The target is a eukaryotic peptidylprolyl isomerase, or one domain of it, with the sequence: MNLLKYLSLTLLAPVALSATLDIKTTHSVSCTRKTQPGDTVHMHYRGTLSDGSEFDSSYKRHAPLVFPVGKGVVIKGWDQGLLDMCVGEKRTLTIPPEYGYGSRGVGPIPGGATLVFETELVGIDGVDKDEL

The starting design is a 64-residue helical minibinder with the sequence: MTRLERYQKESVELTLKYLDEAEYYTEEEVIEAFDEFAKEWGYSKQQLFMIDMALKNVLEKINQ

Backbone model:
């Protein structure tokens, strides 16, 4: 009976709990120099909850967030989802709580929240525009 | 450099310090250090996530 095979396969795939980071390129850019761990990046973003309510936007404060990617200064979903990214590229990250704020939450973000970030890479420190 | 840009840079430096030195601190010590940093700068809604993003990661490193 093929039903037992499907049940066994489902039980052997624990990551199917919708706990995976989703990375969708929404505006593609060709470049040779892509983000790598340790790069100080300038990142615009808009963060929304799964119901569409906005909890933060760098656009509203007219300044990108500046941080070293891949160093643990931002949530896991950002540290993984913003690698291999070209300047000018836009991505939508759908971040399950394991890759976000977990069960704890912060401010307007409840515990267990899935986060949606629209992101835009503005620049990488130490990388001239003609190297892109 | 704007005050926001300076806050962001110092948040990054604080976070990297505690990530590097995590084995020397308890959770309570790190929480208090980040709380004192945040109080010194004053919160805004736009900056809340810098500190809490960083604190979560440091606490996870302390606990492995």

The site combines aromatic and aliphatic target residues, including Y45, F55, L65, W78, Y101 and F117, with a loop running through G72, V73, V74 and I75, and the charged residues D56, R61, K76 and R104. In the starting design, binder helix 1 lies along target L65, F67, P68, G72 and V73, while helix 3 reaches from target F55 and D56 across to Y101 and K76. All structures and outcomes here are predictions, with no experimental measurements behind them. Each mutant is compared with the parent sequence, meaning the best design up to that point.

The binder substitution K56P is strongly favored by the calculation. In helix 3, proline rests against target Y101, as lysine did. Binder E27 gains a salt bridge to target R104 and binder L48 meets target F55 and D56, while binder L4 and M53 lose contact with target R61 and Y101, respectively. Proline often bends a helix, so it may alter how the binder settles into the site. This mutant becomes the parent sequence.

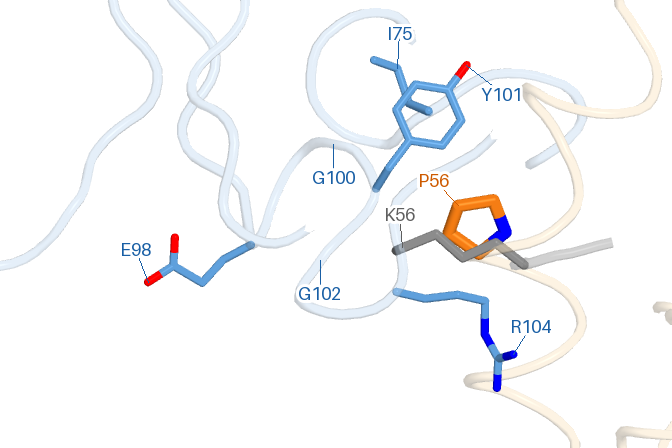
K56P near target I75, Y101 and R104, with the old side chain in gray, the new one in orange and target residues in blue. The close-ups each come from a single predicted structure, whose polar contacts are dashed; the text goes by what most predictions agree on, which may be fewer bonds.

M53V is expected to reduce affinity sharply. The methionine in helix 3 touches target V74, I75 and W78, and its backbone hydrogen-bonds to that of I75. Valine keeps V74 and I75 and adds target Y101, but loses W78 and the hydrogen bond. A short, branched side chain probably cannot reach as far into this hydrophobic region, and methionine is retained.

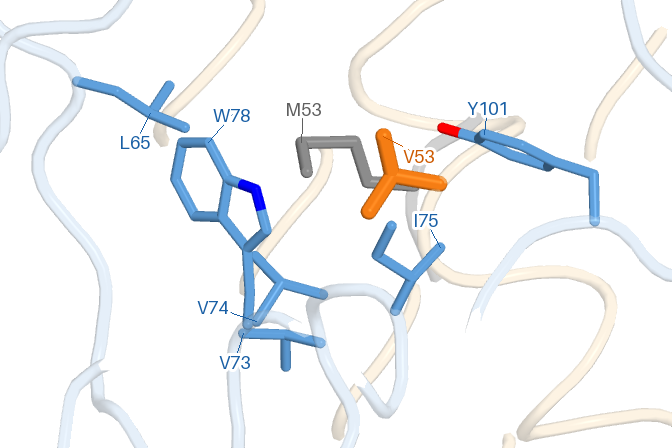
M53V with target V74, I75, W78 and Y101.

With Q8V, in helix 1, predicted affinity is essentially unchanged. Valine preserves the contact with target L65 but cannot make the glutamine's hydrogen bond to the backbone of target V66. Meanwhile, binder F49 replaces L48 against target F55 and D56 and also reaches F117. These changes may offset one another, and the substitution is not adopted.

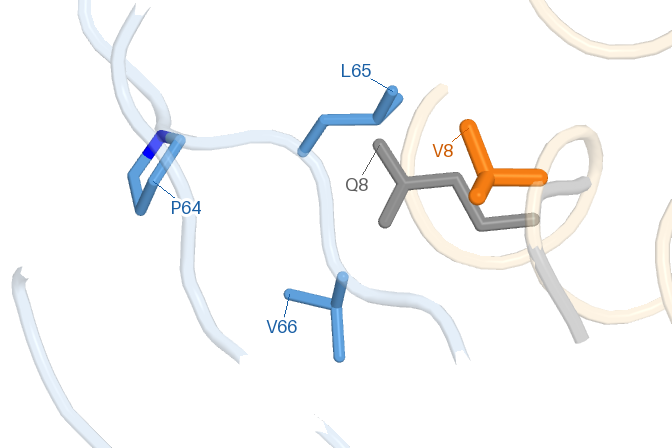
Q8V beside target P64, L65 and V66.

The calculation strongly disfavors A54M. Both side chains touch target V73 from helix 3, but with methionine the binder shifts. Helix 1 gains contacts, whereas binder M53 loses target V74 and binder L48 loses target F55 and D56. The space against the loop appears too tight for the longer residue, so alanine stays.

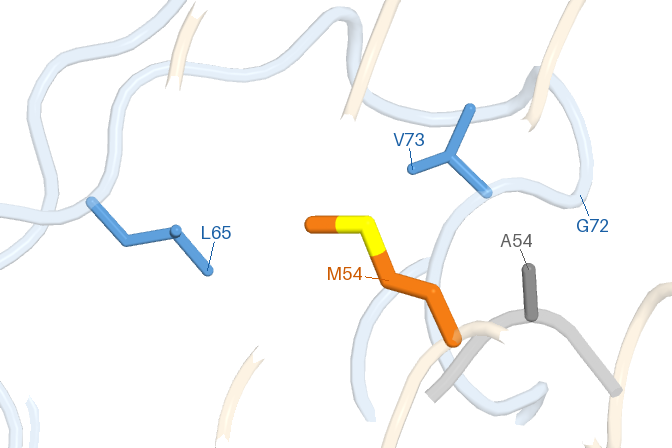
A54M with target L65, G72 and V73.

For P56E, a large reduction in affinity is predicted. Glutamate exchanges the proline's contact with target Y101 for a salt bridge to target R104, and the backbone hydrogen bond between binder M53 and target I75 disappears. The new charge pair apparently cannot compensate for a poorer seating of helix 3. The parent sequence keeps its proline.

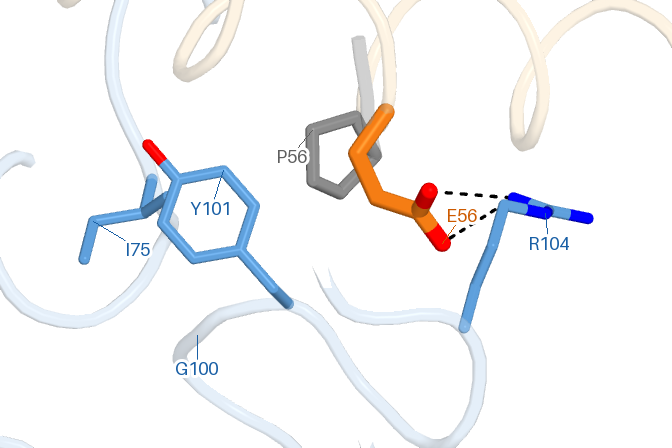
P56E among target I75, G100, Y101 and R104.

Y7M is expected to enhance affinity. Neither tyrosine nor methionine makes a persistent contact with the target from this helix 1 position, so the contacts do not explain the result, although an effect on the binder's own packing is conceivable. The substitution is carried forward, making Y7M+K56P the parent sequence.

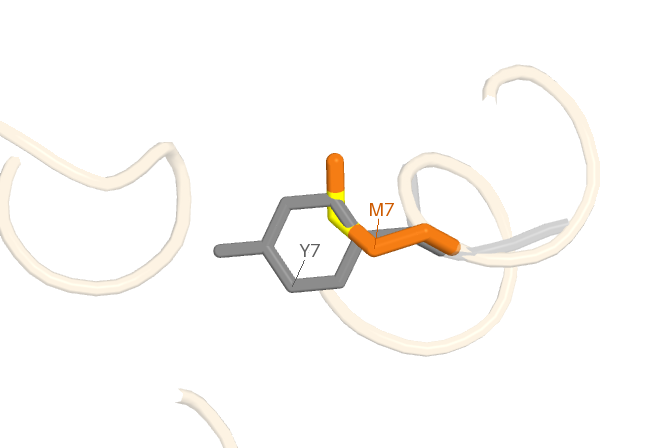
Y7M, with no target residue near enough to be drawn.

A54L is heavily disfavored by the calculation. Leucine still meets target V73, but the binder moves, and its Q8 loses both the contact with target L65 and the hydrogen bond to target V66 as helix 1 rearranges its contacts. Since methionine also displaces the binder, position 54 seems to require a small side chain, and alanine is again kept.

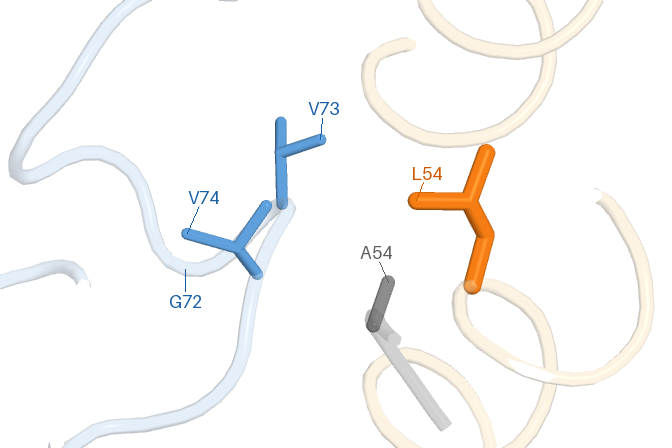
A54L against target G72, V73 and V74.

The calculation favors Q47L. The glutamine in helix 3 only grazes target P108, and leucine has no lasting target contact. Elsewhere, binder Q8 moves from target L65 to V66, binder V12 gains target F67, binder L48 leaves target F55 and I109, and binder K45 approaches the similarly charged target R61. These mixed changes offer no clear explanation, though leucine's preference for helices may contribute. The parent sequence is now Y7M+Q47L+K56P.

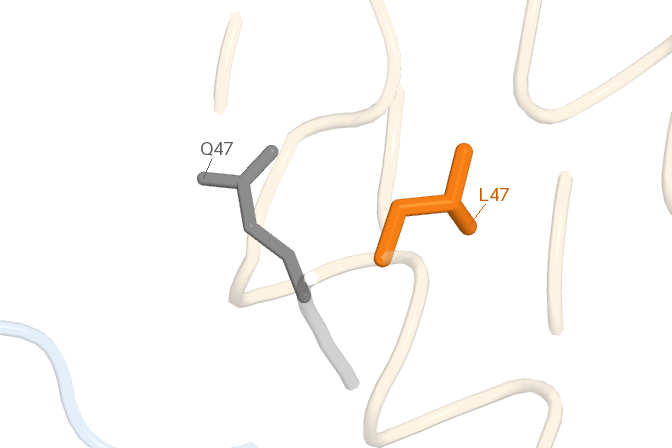
Q47L, with the old binder superimposed on the new pose and no target residue close enough to show.

K45E is neither favored nor disfavored to any appreciable degree. The lysine in helix 3 forms a salt bridge with target D56 while lying near the positive target R61. Glutamate pairs with R61 instead, and binder Q46 gains a contact with target L65. With opposite target charges nearby, either residue can find a partner, which may explain the even exchange. Lysine is retained.

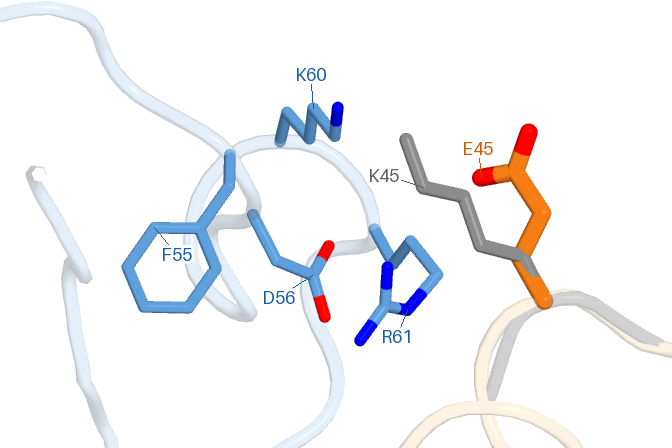
K45E near target F55, D56, K60 and R61.

A steep fall in affinity is expected for M53D. In the parent sequence, methionine lies against target V74, I75 and W78, with backbone hydrogen bonds to target I75 and Y101. The mutant cannot be placed reliably on the target, so its contacts are unknown. Aspartate, like valine, lacks the reach of methionine, and burying its charge would probably be costly. The substitution is discarded.

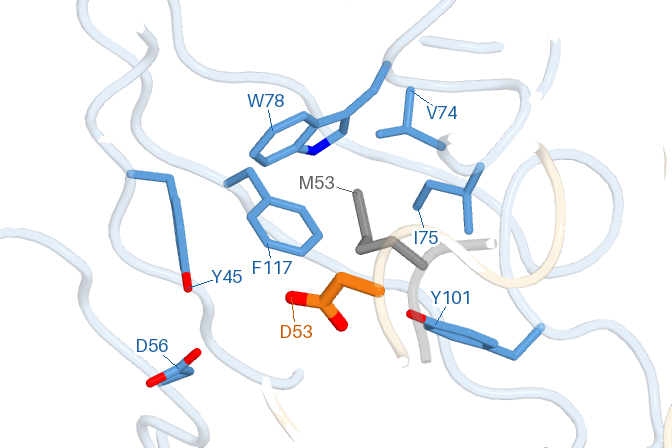
M53D overlaid on the earlier design's pose, with target Y45, V74, I75, W78 and F117.

P56K, a return to the starting residue, is strongly disfavored by the calculation. Proline by now touches both target I75 and Y101. Lysine contacts target G100 and Y101, gives up I75 and brings its positive charge close to target K76, while the salt bridge from binder E27 to target R104 is lost. Repulsion and a looser fit may both contribute, and proline remains in place.

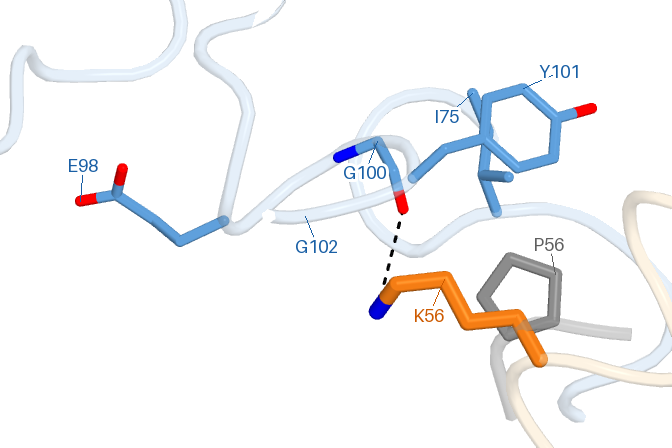
P56K with target I75, E98, G100 and Y101.

E60P is expected to reduce affinity. The glutamate near the end of helix 3 forms a salt bridge with target K76, whereas proline makes no sustained target contact, and binder V12 also loses target F67. Removal of the charge pair is a likely cause, possibly compounded by distortion of the helix. Glutamate is kept.

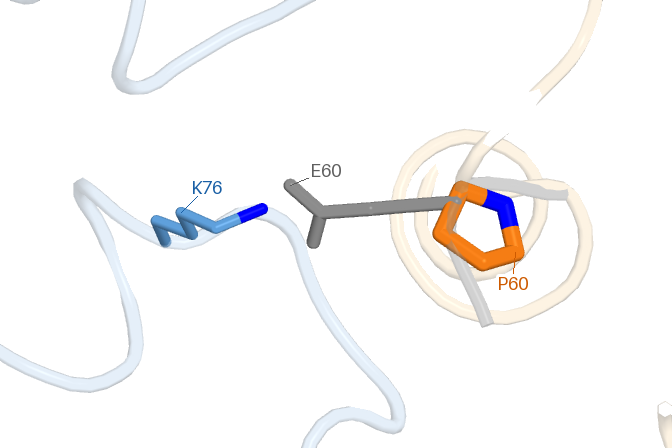
E60P and target K76.

The calculation disfavors P56Y. Tyrosine lies against target Y101 and R104 but not I75. Although some nonpolar contacts form elsewhere, binder D52 loses its backbone hydrogen bond to target Y101, and binder F49 loses target D56. Positive, negative and aromatic residues all fall short of proline, suggesting that its compact ring or its effect on the backbone is what suits this position. The parent sequence stands.

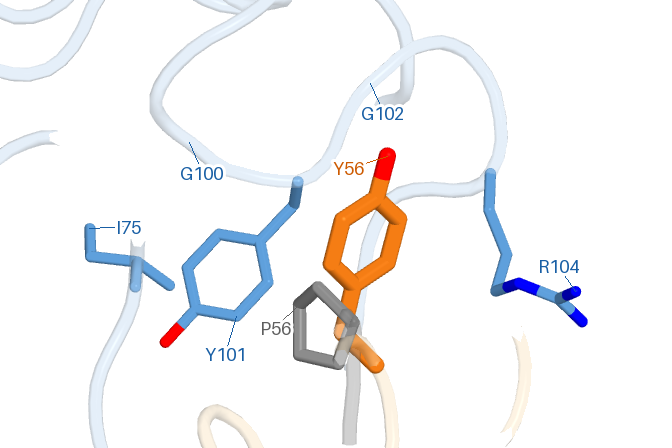
P56Y beside target I75, Y101 and R104.

With N57L, affinity is predicted to drop substantially. The asparagine in helix 3 hydrogen-bonds to the backbone of target G72 and V74, and to target K76. Leucine merely touches G72, and the backbone hydrogen bonds from binder D52 and M53 to target Y101, and from M53 to target I75, also vanish. The side-chain amide thus appears to hold this stretch of helix in register with the target, and it is retained.

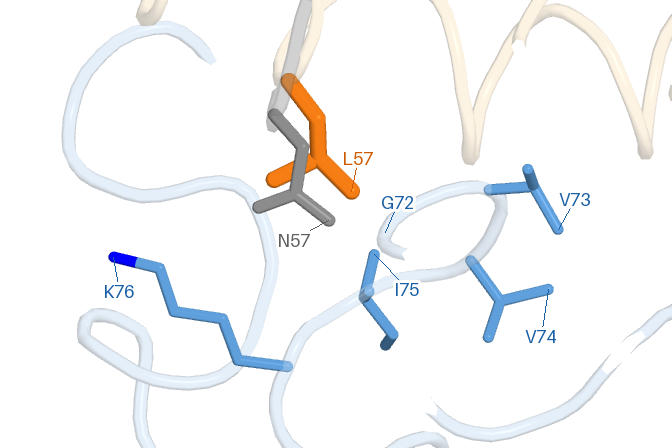
N57L alongside target G72, V73, V74, I75 and K76.

V12M is disfavored by the calculation. From helix 1, valine contacts target F67 and P68, while methionine keeps only P68. Binder Q46 also loses its hydrogen bond to target R61, although binder L59 gains a contact with target R104. The compact valine probably fits this surface better than a long, flexible chain, and it stays.

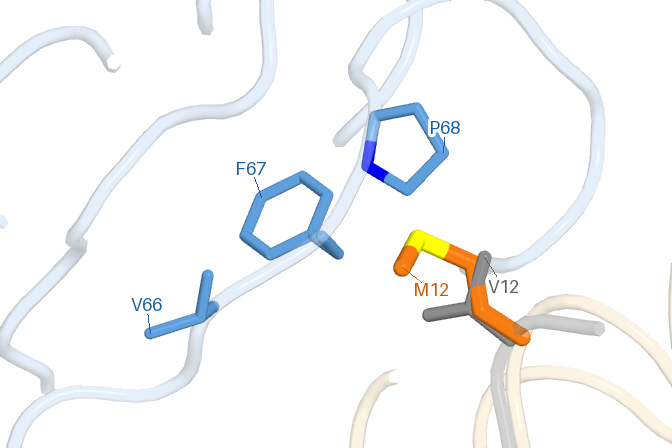
V12M with target V66, F67 and P68.

D52Q leaves expected affinity about where it was. Like aspartate, glutamine at this helix 3 position touches target V106 and makes a backbone hydrogen bond to target Y101. It adds packing against Y101, while binder M53 loses its own hydrogen bond to that residue. A bond made through the backbone plausibly tolerates this change of side chain. The substitution is not carried forward.

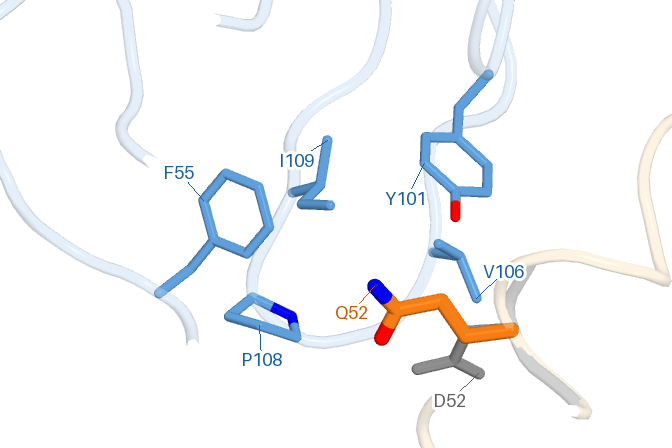
D52Q near target F55, Y101, V106 and P108.

The best design overall is Y7M+Q47L+K56P, which is strongly favored over the starting design and has a confidently predicted interface. Its sequence is: MTRLERMQKESVELTLKYLDEAEYYTEEEVIEAFDEFAKEWGYSKQLLFMIDMALPNVLEKINQ

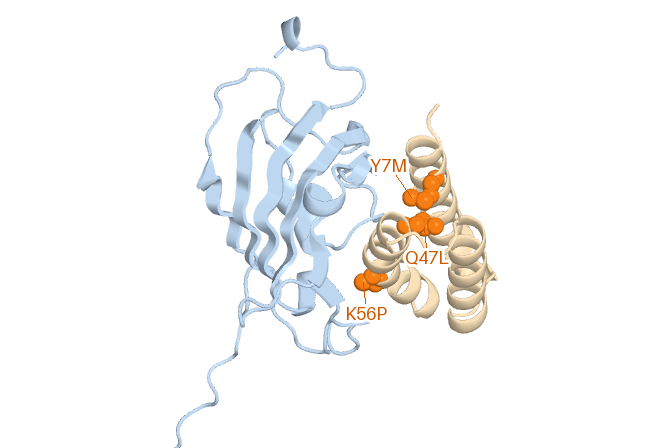
The whole final complex, with the target in pale blue, the binder in pale orange and the side chains that differ from the start as orange spheres.

Against this target, the predictions favor a binder whose helix 3 combines hydrophobic packing with hydrogen bonds to the target loop. Binder position 53 is best served by a long nonpolar side chain that reaches target W78, position 57 by an asparagine that bonds to the loop backbone, position 56 by proline against target I75 and Y101, and position 60 by an acidic partner for target K76. Compact residues are preferred at binder positions 54 and 12. In the final model, binder F49 also sits among target Y45, L65, W78 and F117, and binder E27 pairs with target R104, although neither is tested by substitution.

Away from direct contact, the calculation prefers binder M7 and L47 for reasons that remain uncertain, and it tolerates Q8V, K45E and D52Q. The changes it argues against are added bulk at binder positions 12 and 54, a short or charged residue at 53, replacement of the proline at 56, and loss of the polar side chains at 57 and 60.